# Fitting a Minibinder to a DUF1569 Domain

A surface that mixes greasy side chains with histidines and charged groups poses a chemical problem: a binder must shield nonpolar atoms from water without leaving polar ones short of partners. The target here, a DUF1569 domain-containing protein from Chitinophagaceae, presented such a surface to a helical minibinder of 75 residues.

Target sequence: MQSLFNSDTYFDTIHRLNKLTPESKPLWGKMNAAQMFAHCKEVFKIPLSDVQQPRVFIGVLLGWMVKSKLYNDSPWRKNLPTSPYFKIIDERDFYIEKLRLTELIAKFYSSGPGWIGKYPHPFFGKFTPEQWGKSMFKHLDHHLKQFGV

Starting binder sequence: GDYLFYLFFTPEGMKELIEIVKKHPEFLKEVIRRILKRSKETGKSLDEAIKEVGKEPDAVKEFFDILEKEMKKLQ

Predicted structure:
Amino acid sequence: MQSLFNSDTYFDTIHRLNKLTPESKPLWGKMNAAQMFAHCKEVFKIPLSDVQQPRVFIGVLLGWMVKSKLYNDSPWRKNLPTSPYFKIIDERDFYIEKLRLTELIAKFYSSGPGWIGKYPHPFFGKFTPEQWGKSMFKHLDHHLKQFGV
Amino acid sequence: GDYLFYLFFTPEGMKELIEIVKKHPEFLKEVIRRILKRSKETGKSLDEAIKEVGKEPDAVKEFFDILEKEMKKLQ
């Protein structure tokens, strides 16, 4: 899995985003491109914030059960449904949402592996800069491929 | 895919994950039992036992089966 901290990967990701237009259609699923941008922003909330929660035993355990699946090359279980709480169903402005997503990707990249990796994940605990970079790219890459880019 | 990113990379998702697990107390009891047994039998710390039990294929499968069931209720 490529890492979003790699400059070639980062700039290629921005280039892929810039290929999309308001008229772009997904190859699968129901989101339009603006809704996909709004959806992708949500996963940047944890790595870009200073939110710390008390270590909950069950959270650490659950973290070990899934940790590698968020950044490895292995395909996801295809029978896991998409959460309705994660679906973007309202009308979204293409250019506003593209700008907002682009800003978060740039902030993640420019903050760098030292800053992003310094705080433990609330459930995973120690999540390496490589694991952060790979997991954020994996999600973006999935949805960019969803739109044929 | 996306559900795991929601559950683990958003504050809202992490809150939902805790509530899901609270609805499945027999799963929670079983994994706690395995952790305590592993730690007692091997002399390993609770942190090491948690890591090992979290990688057990049947425990992982049961957890993903729970996630699938809970997601279907929301459909």

All structures and changes in binding were predicted by computation, and none was checked by measurement. Each mutant of the binder was made from, and compared with, the best design so far, called the reference.

## Mutant 1: E16→L and A59→F

Binder E16, in helix 2, grazed target Y85, and A59, in helix 5, grazed target M65. When E16→L and A59→F were modeled, the complex was stabilized, and this mutant became the reference.

F59 rested against target M65, while L16 only brushed target S83. Binder Y3 moved from target S83 to L80 and P81. Added nonpolar contact may have helped, but neither mutation could be credited alone.

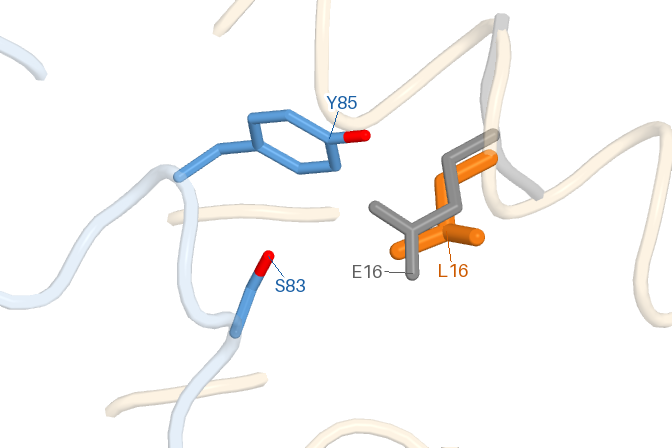
E16→L beside target S83 and Y85, with the old side chain gray, the new one orange and target residues blue. Each close-up shows one of several predicted models, with close polar atoms joined by dashes; some don't hold up in repeat predictions, and the text doesn't count them.

## Mutant 2: I32→A and V60→K

Binder I32, in helix 3, lay against target L61, and binder V60, in helix 5, against target M65. With I32→A and V60→K in place, predicted binding was far weaker than for the reference, which was kept.

The binder could not be placed reliably. Removing nonpolar bulk and bringing a charge to a greasy patch were both plausible causes.

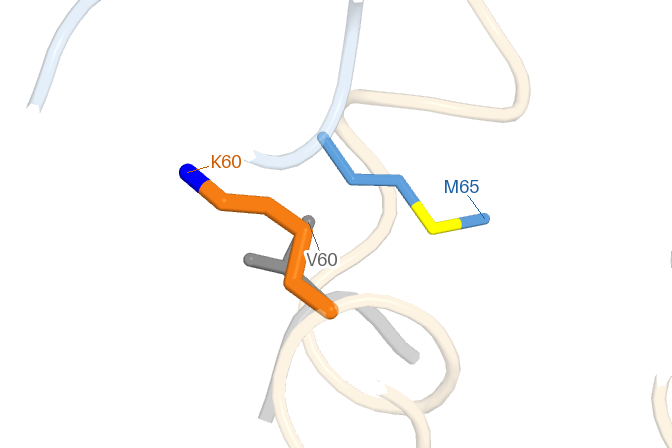
V60→K in the binder, shown with target M65.

## Mutant 3: F64→Y

Binder F64, in helix 5, touched target M65, V66 and K69. The F64→Y mutant was predicted to bind more tightly than the reference, and replaced it.

Y64 stayed against target V66 and K69 and formed a hydrogen bond to the backbone of M65. Tyrosine probably suited this spot because it preserved the ring while offering a hydroxyl to the target's main chain.

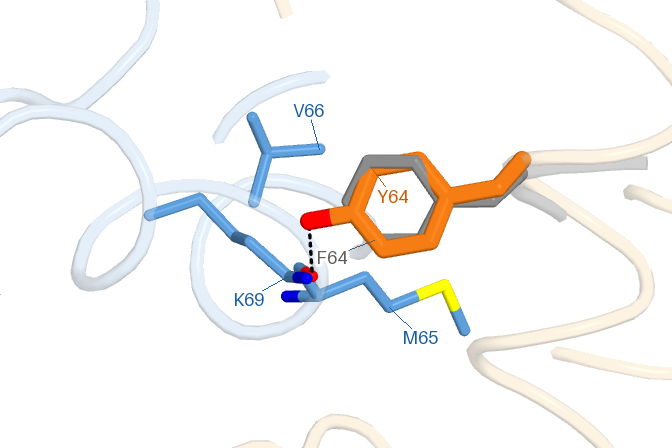
F64→Y beside target M65, V66 and K69.

## Mutant 4: K29→E and F59→A

Binder K29, in helix 3, had no lasting contact with the target, while F59 leaned on target M65. The computed outcome for K29→E with F59→A was a gain over the reference, and both were carried forward.

E29 also stayed clear of the target, the restored A59 only grazed target M65, and binder V31 gained contact with that methionine. These contacts did not clearly explain the gain, but the ring at position 59 was evidently dispensable.

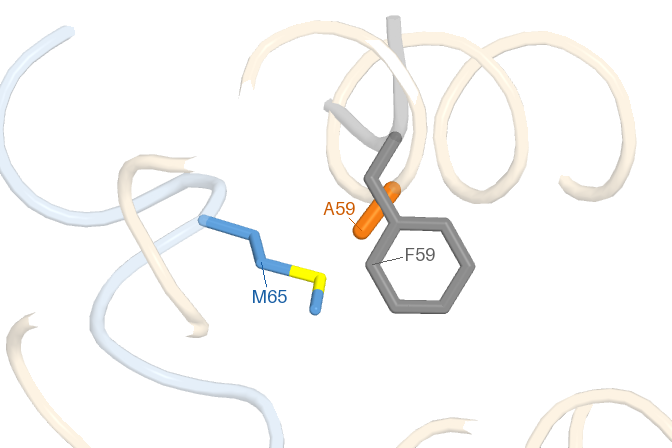
F59→A beside target M65.

## Mutant 5: K69→E

Binder K69, in helix 5, made no persistent contact with the target. Once K69→E was in the sequence, predicted affinity was essentially unchanged, and the mutation was not kept.

E69 likewise found no partner, which probably explained why reversing the charge mattered so little.

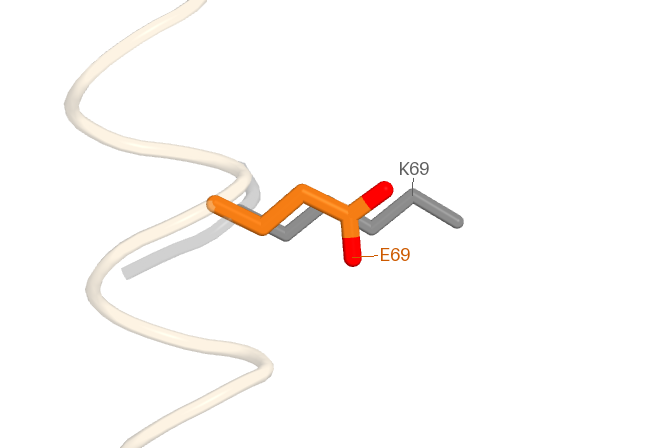
K69→E in the binder, with no target residue near enough to draw.

## Mutant 6: F63→W and L74→E

In binder helix 5, F63 sat against target L62, M65 and V66, and L74 against target Y85. Versus the reference, F63→W with L74→E was predicted to bind far worse, and the pair was discarded.

W63 hydrogen-bonded to the backbone of target L62 but lost V66, and binder Y64 lost its hydrogen bond. E74 remained against target Y85. The larger ring may have disturbed its neighbors, or the carboxylate may have been a poor substitute for leucine.

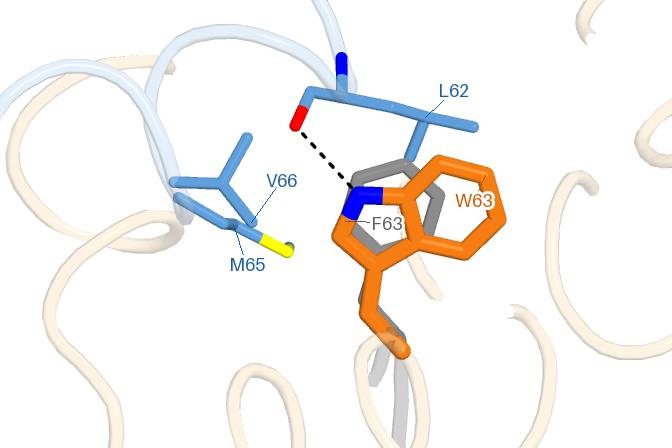
F63→W among target L62, M65 and V66.

## Mutant 7: T10→V and I18→L

Binder T10, in the loop after helix 1, touched target E42, and I18, in helix 2, touched target V56. When T10→V and I18→L were modeled, the complex was destabilized, so the reference stood.

V10 added contacts with target V43 and F86, and L18 with target I58, but the salt bridge from binder E12 to target K45 disappeared. That loss, or removal of the threonine hydroxyl, may have outweighed the extra nonpolar contact.

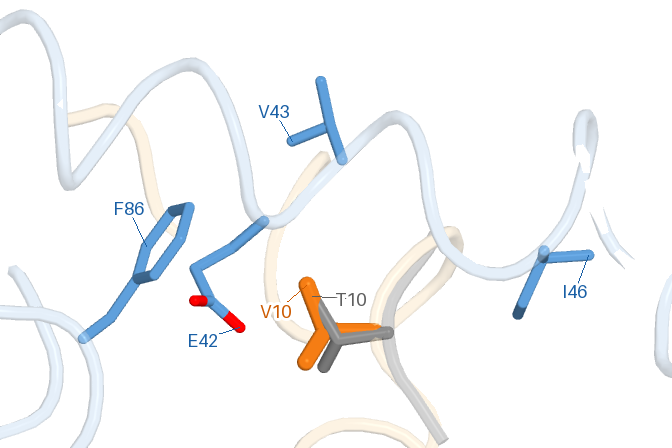
T10→V near target E42, V43, I46 and F86.

## Mutant 8: F9→M

Binder F9, in helix 1, occupied a pocket lined by target V43, L70, H121, F127, W132, S135 and M136. With F9→M in place, predicted binding was about the same as for the reference, and F9 was retained.

M9 lost target H121 and S135 but reached all the nonpolar residues of that lining. A long, flexible hydrophobic chain could apparently stand in for the ring.

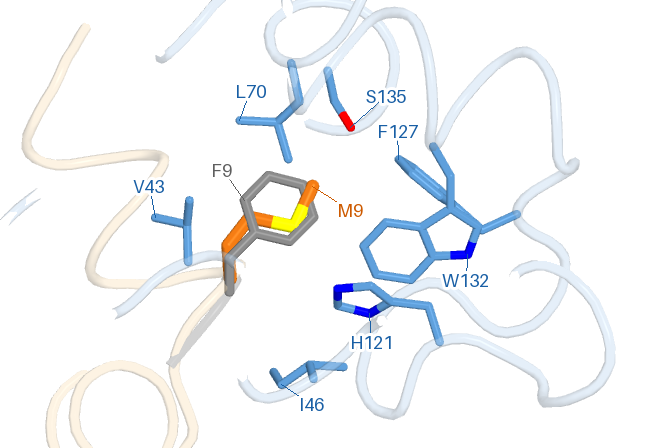
F9→M among target residues including V43, L70, F127 and W132.

## Mutant 9: G1→D and M14→Q

Binder G1, at the N terminus, grazed target W76, while M14, in helix 2, met target V56 and F123. The mutant carrying G1→D and M14→Q was predicted to bind far less tightly than the reference and was dropped.

D1 lay against target W76, and Q14 kept target F123 but lost V56. Binder F8 and P11 also lost target L70 and I46, respectively, although other contacts formed. An amide in nonpolar surroundings was a likely cost, but the aspartate may have contributed.

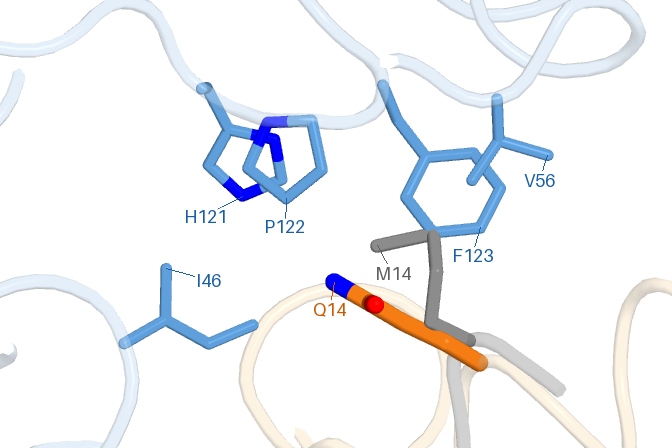
M14→Q near target I46, V56, H121, P122 and F123.

## Mutant 10: V60→M

Binder V60 rested on target M65. The computed outcome for V60→M was a large loss relative to the reference, so valine stayed.

M60 still touched target M65, and contacts alone did not explain the loss. The position may have had room only for a compact side chain, an inference consistent with the lysine in mutant 2.

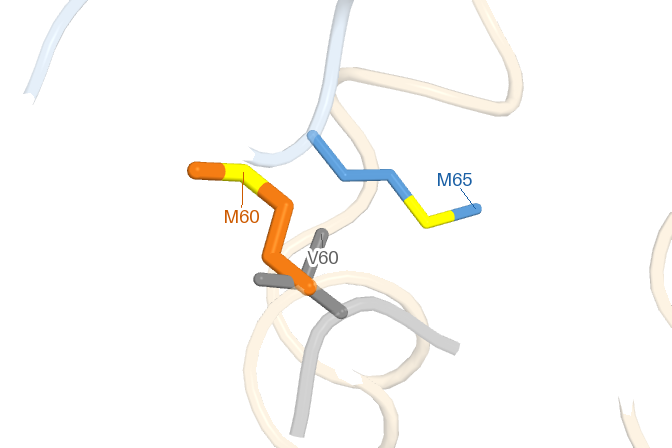
V60→M in the binder, beside target M65.

## Mutant 11: D2→F and F9→L

Binder D2, in helix 1, hydrogen-bonded to target H39, H139 and H143 and touched F86, while binder F9 filled its pocket. Once D2→F and F9→L were in the sequence, predicted affinity was lower, and neither was kept.

F2 merely skimmed target H139, H142 and H143, and L9 no longer reached target H121, F127 or S135. Lost hydrogen bonds, a less completely filled pocket or both could have been responsible.

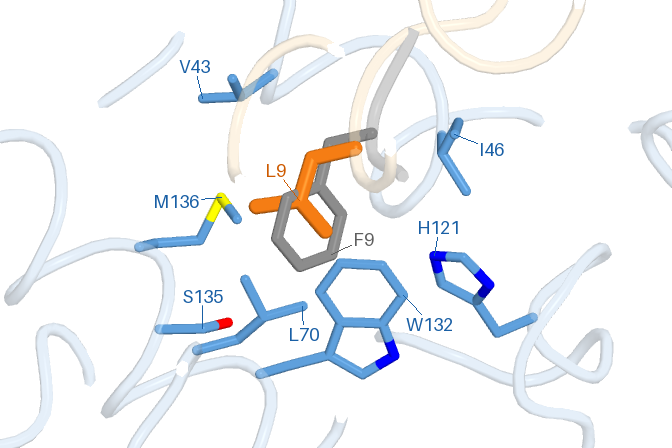
F9→L among target residues including V43, L70, W132 and M136.

## Mutant 12: G1→D and P11→K

Binder G1 lightly touched target W76, and P11, at the start of helix 2, lay against target K45 and I46. Versus the reference, G1→D with P11→K was predicted to bind worse and was set aside.

D1 formed salt bridges with target K69 and R77, but K11 only brushed target I46 and Q53, and binder E12 lost its bridge to target K45. The rigid proline may have helped position this turn, though its role was not isolated.

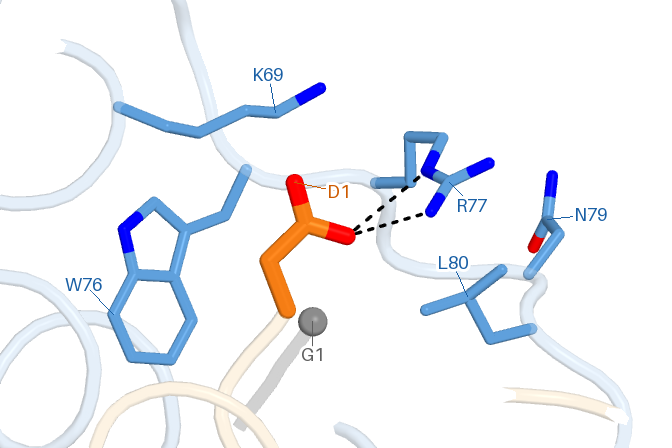
G1→D near target K69, W76, R77, N79 and L80.

## Mutant 13: D2→S and F5→H

Binder D2 hydrogen-bonded to target H39, H139 and H143, while F5, a helical turn away, touched target V43, L70, W76, S135, K138 and H139. When D2→S and F5→H were modeled, the complex was stabilized, and this mutant became the reference.

S2 made only glancing contacts. H5 kept most of the old ring's neighbors and hydrogen-bonded to the backbone of target S135. A polar ring may have suited this mixed pocket, or serine may have been cheaper to remove from water than aspartate; the two effects were not separated.

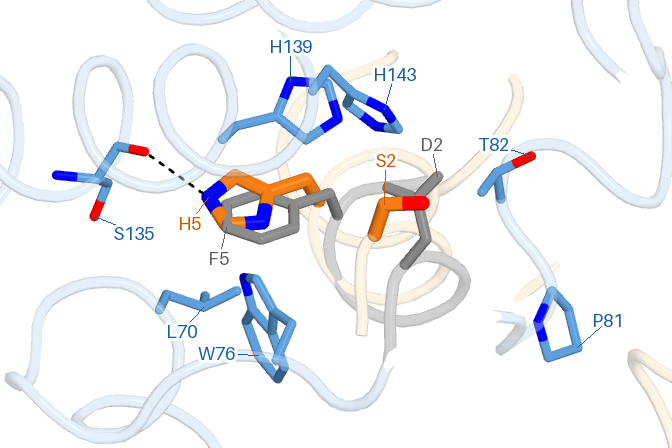
F5→H and D2→S near target residues including W76, S135, H139 and H143.

## Mutant 14: Y3→F and Y64→R

Binder Y3, in helix 1, touched target P81, while Y64 met target V66 and K69 and bonded to the M65 backbone. With Y3→F and Y64→R in place, predicted binding was far weaker than for the reference, and both were rejected.

No dependable bound structure emerged. Arginine was chemically the more drastic change, removing a ring and putting positive charge near target K69, but a cost at binder position 3 could not be excluded.

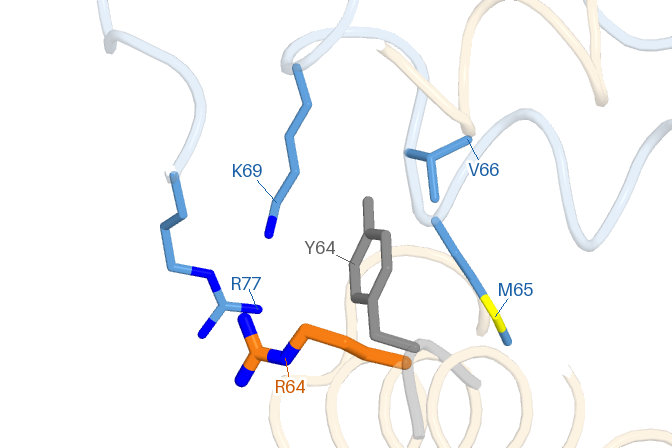
Y64→R shown with target M65, V66, K69 and R77.

## Mutant 15: F8→I and F9→L

Binder F8, in helix 1, touched target V66, L70, H121, F123 and F124, and its backbone hydrogen-bonded to H121. Binder F9 filled the adjacent pocket. The mutant carrying F8→I and F9→L was predicted to bind far less tightly than the reference and was discarded.

I8 lost target H121 and F123, and L9 lost target F127, W132 and M136, among others; both now touched target W76. Binder H5 traded its bond to target S135 for one to H143. Together, the smaller side chains probably failed to seat helix 1 as before.

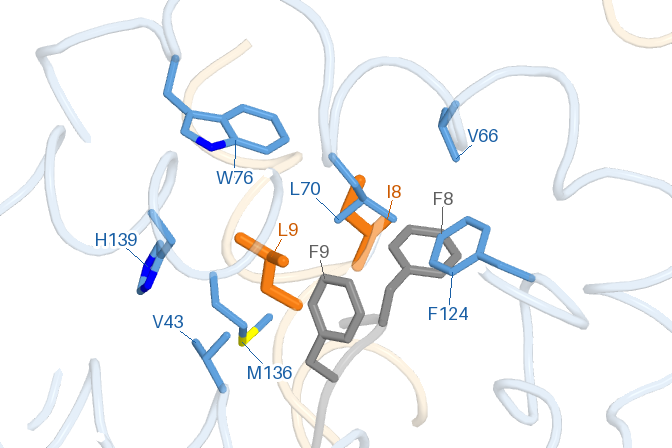
F8→I and F9→L near target residues including V43, V66, L70, W76 and F124.

## Mutant 16: H5→L and F63→V

Binder H5 lay among target V43, L70, W76 and H139 and bonded to the S135 backbone, while binder F63 covered target L62, M65 and V66. The computed outcome for H5→L with F63→V was a large loss, leaving the reference unchanged.

The binder's placement became uncertain. Leucine's side chain could not make the hydrogen bond, and valine offered much less surface than phenylalanine, so either might have loosened the complex.

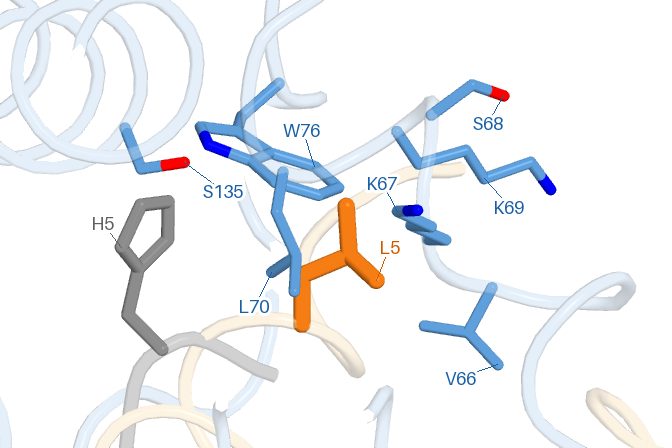
H5→L, with the mutant laid onto the earlier design's pose, near target residues including L70, W76 and S135.

## Mutant 17: H5→F and Y64→L

Binder H5 and Y64 hydrogen-bonded to the target backbone at S135 and M65, respectively. Once H5→F and Y64→L were in the sequence, predicted affinity was lower, and the reference was retained.

Both bonds vanished. F5 still touched target L70, W76 and their neighbors, whereas L64 kept only target K69. The result fitted a role for these hydrogen bonds without revealing each one's share.

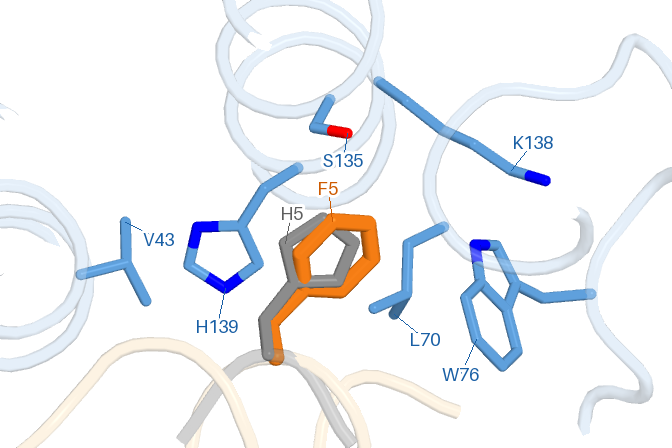
H5→F among target V43, L70, W76, S135, K138 and H139.

## Mutant 18: Y6→I and F9→V

In binder helix 1, Y6 leaned on target Y85, and F9 reached into the pocket containing target F127, W132 and M136. Versus the reference, Y6→I with F9→V was predicted to bind far worse and was not kept.

The binder shifted on the target. I6 met target L80 and F86, V9 touched only target V43 and W76, and binder H5 lost its bond to the target backbone. Valine was probably too short for the pocket, and two β-branched residues may also have strained the helix.

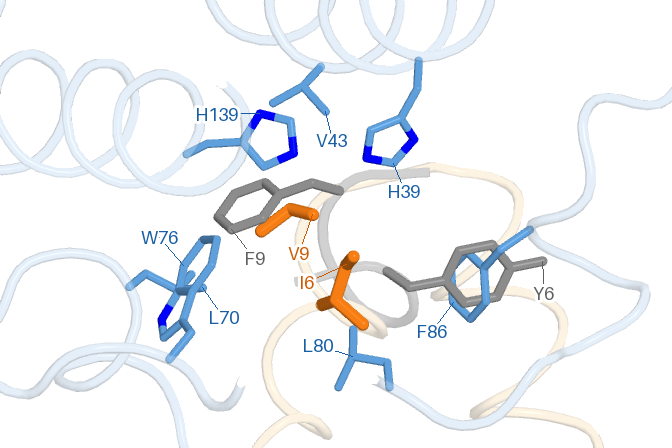
F9→V and Y6→I, with the old binder laid onto the new pose, near target residues including V43, W76, L80 and F86.

## Mutant 19: L16→K and V31→Q

Binder L16 by now rested on target Y85, and V31, in helix 3, on target L62 and M65. When L16→K and V31→Q were modeled, the complex was greatly destabilized, and neither was adopted.

The bound arrangement was too uncertain to interpret. Both mutations put polar groups where hydrophobic side chains had met the target, a likely source of the loss.

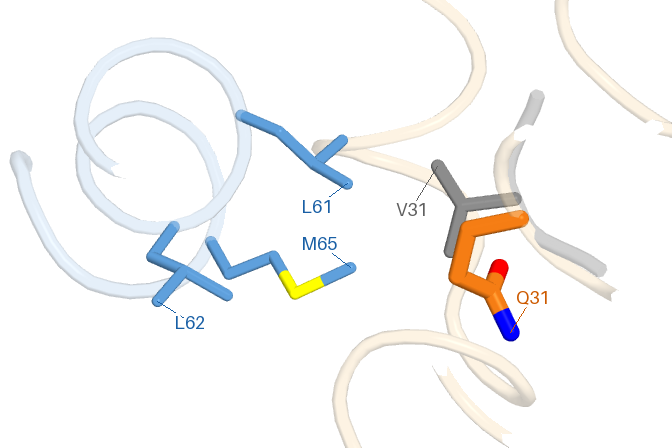
V31→Q shown with target L61, L62 and M65.

## The final design and what the target wanted

The best design was mutant 13, which differed from the start by D2→S, F5→H, E16→L, K29→E and F64→Y. It was predicted to bind far better than the starting binder, and its interface was modeled with confidence.

Final binder sequence: GSYLHYLFFTPEGMKLLIEIVKKHPEFLEEVIRRILKRSKETGKSLDEAIKEVGKEPDAVKEFYDILEKEMKKLQ

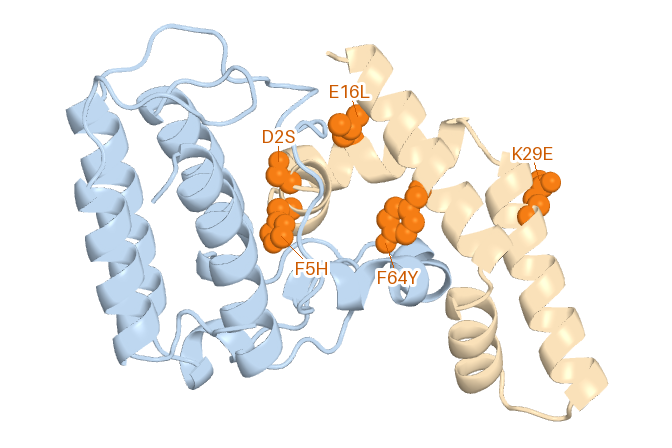
The final complex, with the target pale blue, the binder pale orange and side chains that differ from the start as orange spheres.

In binder helix 1, the predictions favored large hydrophobic side chains: phenylalanine at position 8, against target F123 and F124, and phenylalanine or methionine at position 9, reaching target F127 and W132. Across target L61 to V66, they favored a nonpolar face built from binder V31, I32, F63 and a compact V60. Designs retaining binder P11, M14 and L16 also fared better, although these positions were changed only in pairs of mutations.

The predictions further favored rings able to hydrogen-bond to the target backbone. Tyrosine at binder position 64 was the one improvement isolated on its own, while histidine at 5 was favored together with serine at 2.

The changes to avoid, judged mostly from double mutants, were lengthening binder residue 60, replacing interface rings with smaller branched side chains, and putting charges or amides on the nonpolar face. New contacts and salt bridges did not by themselves ensure tighter predicted binding.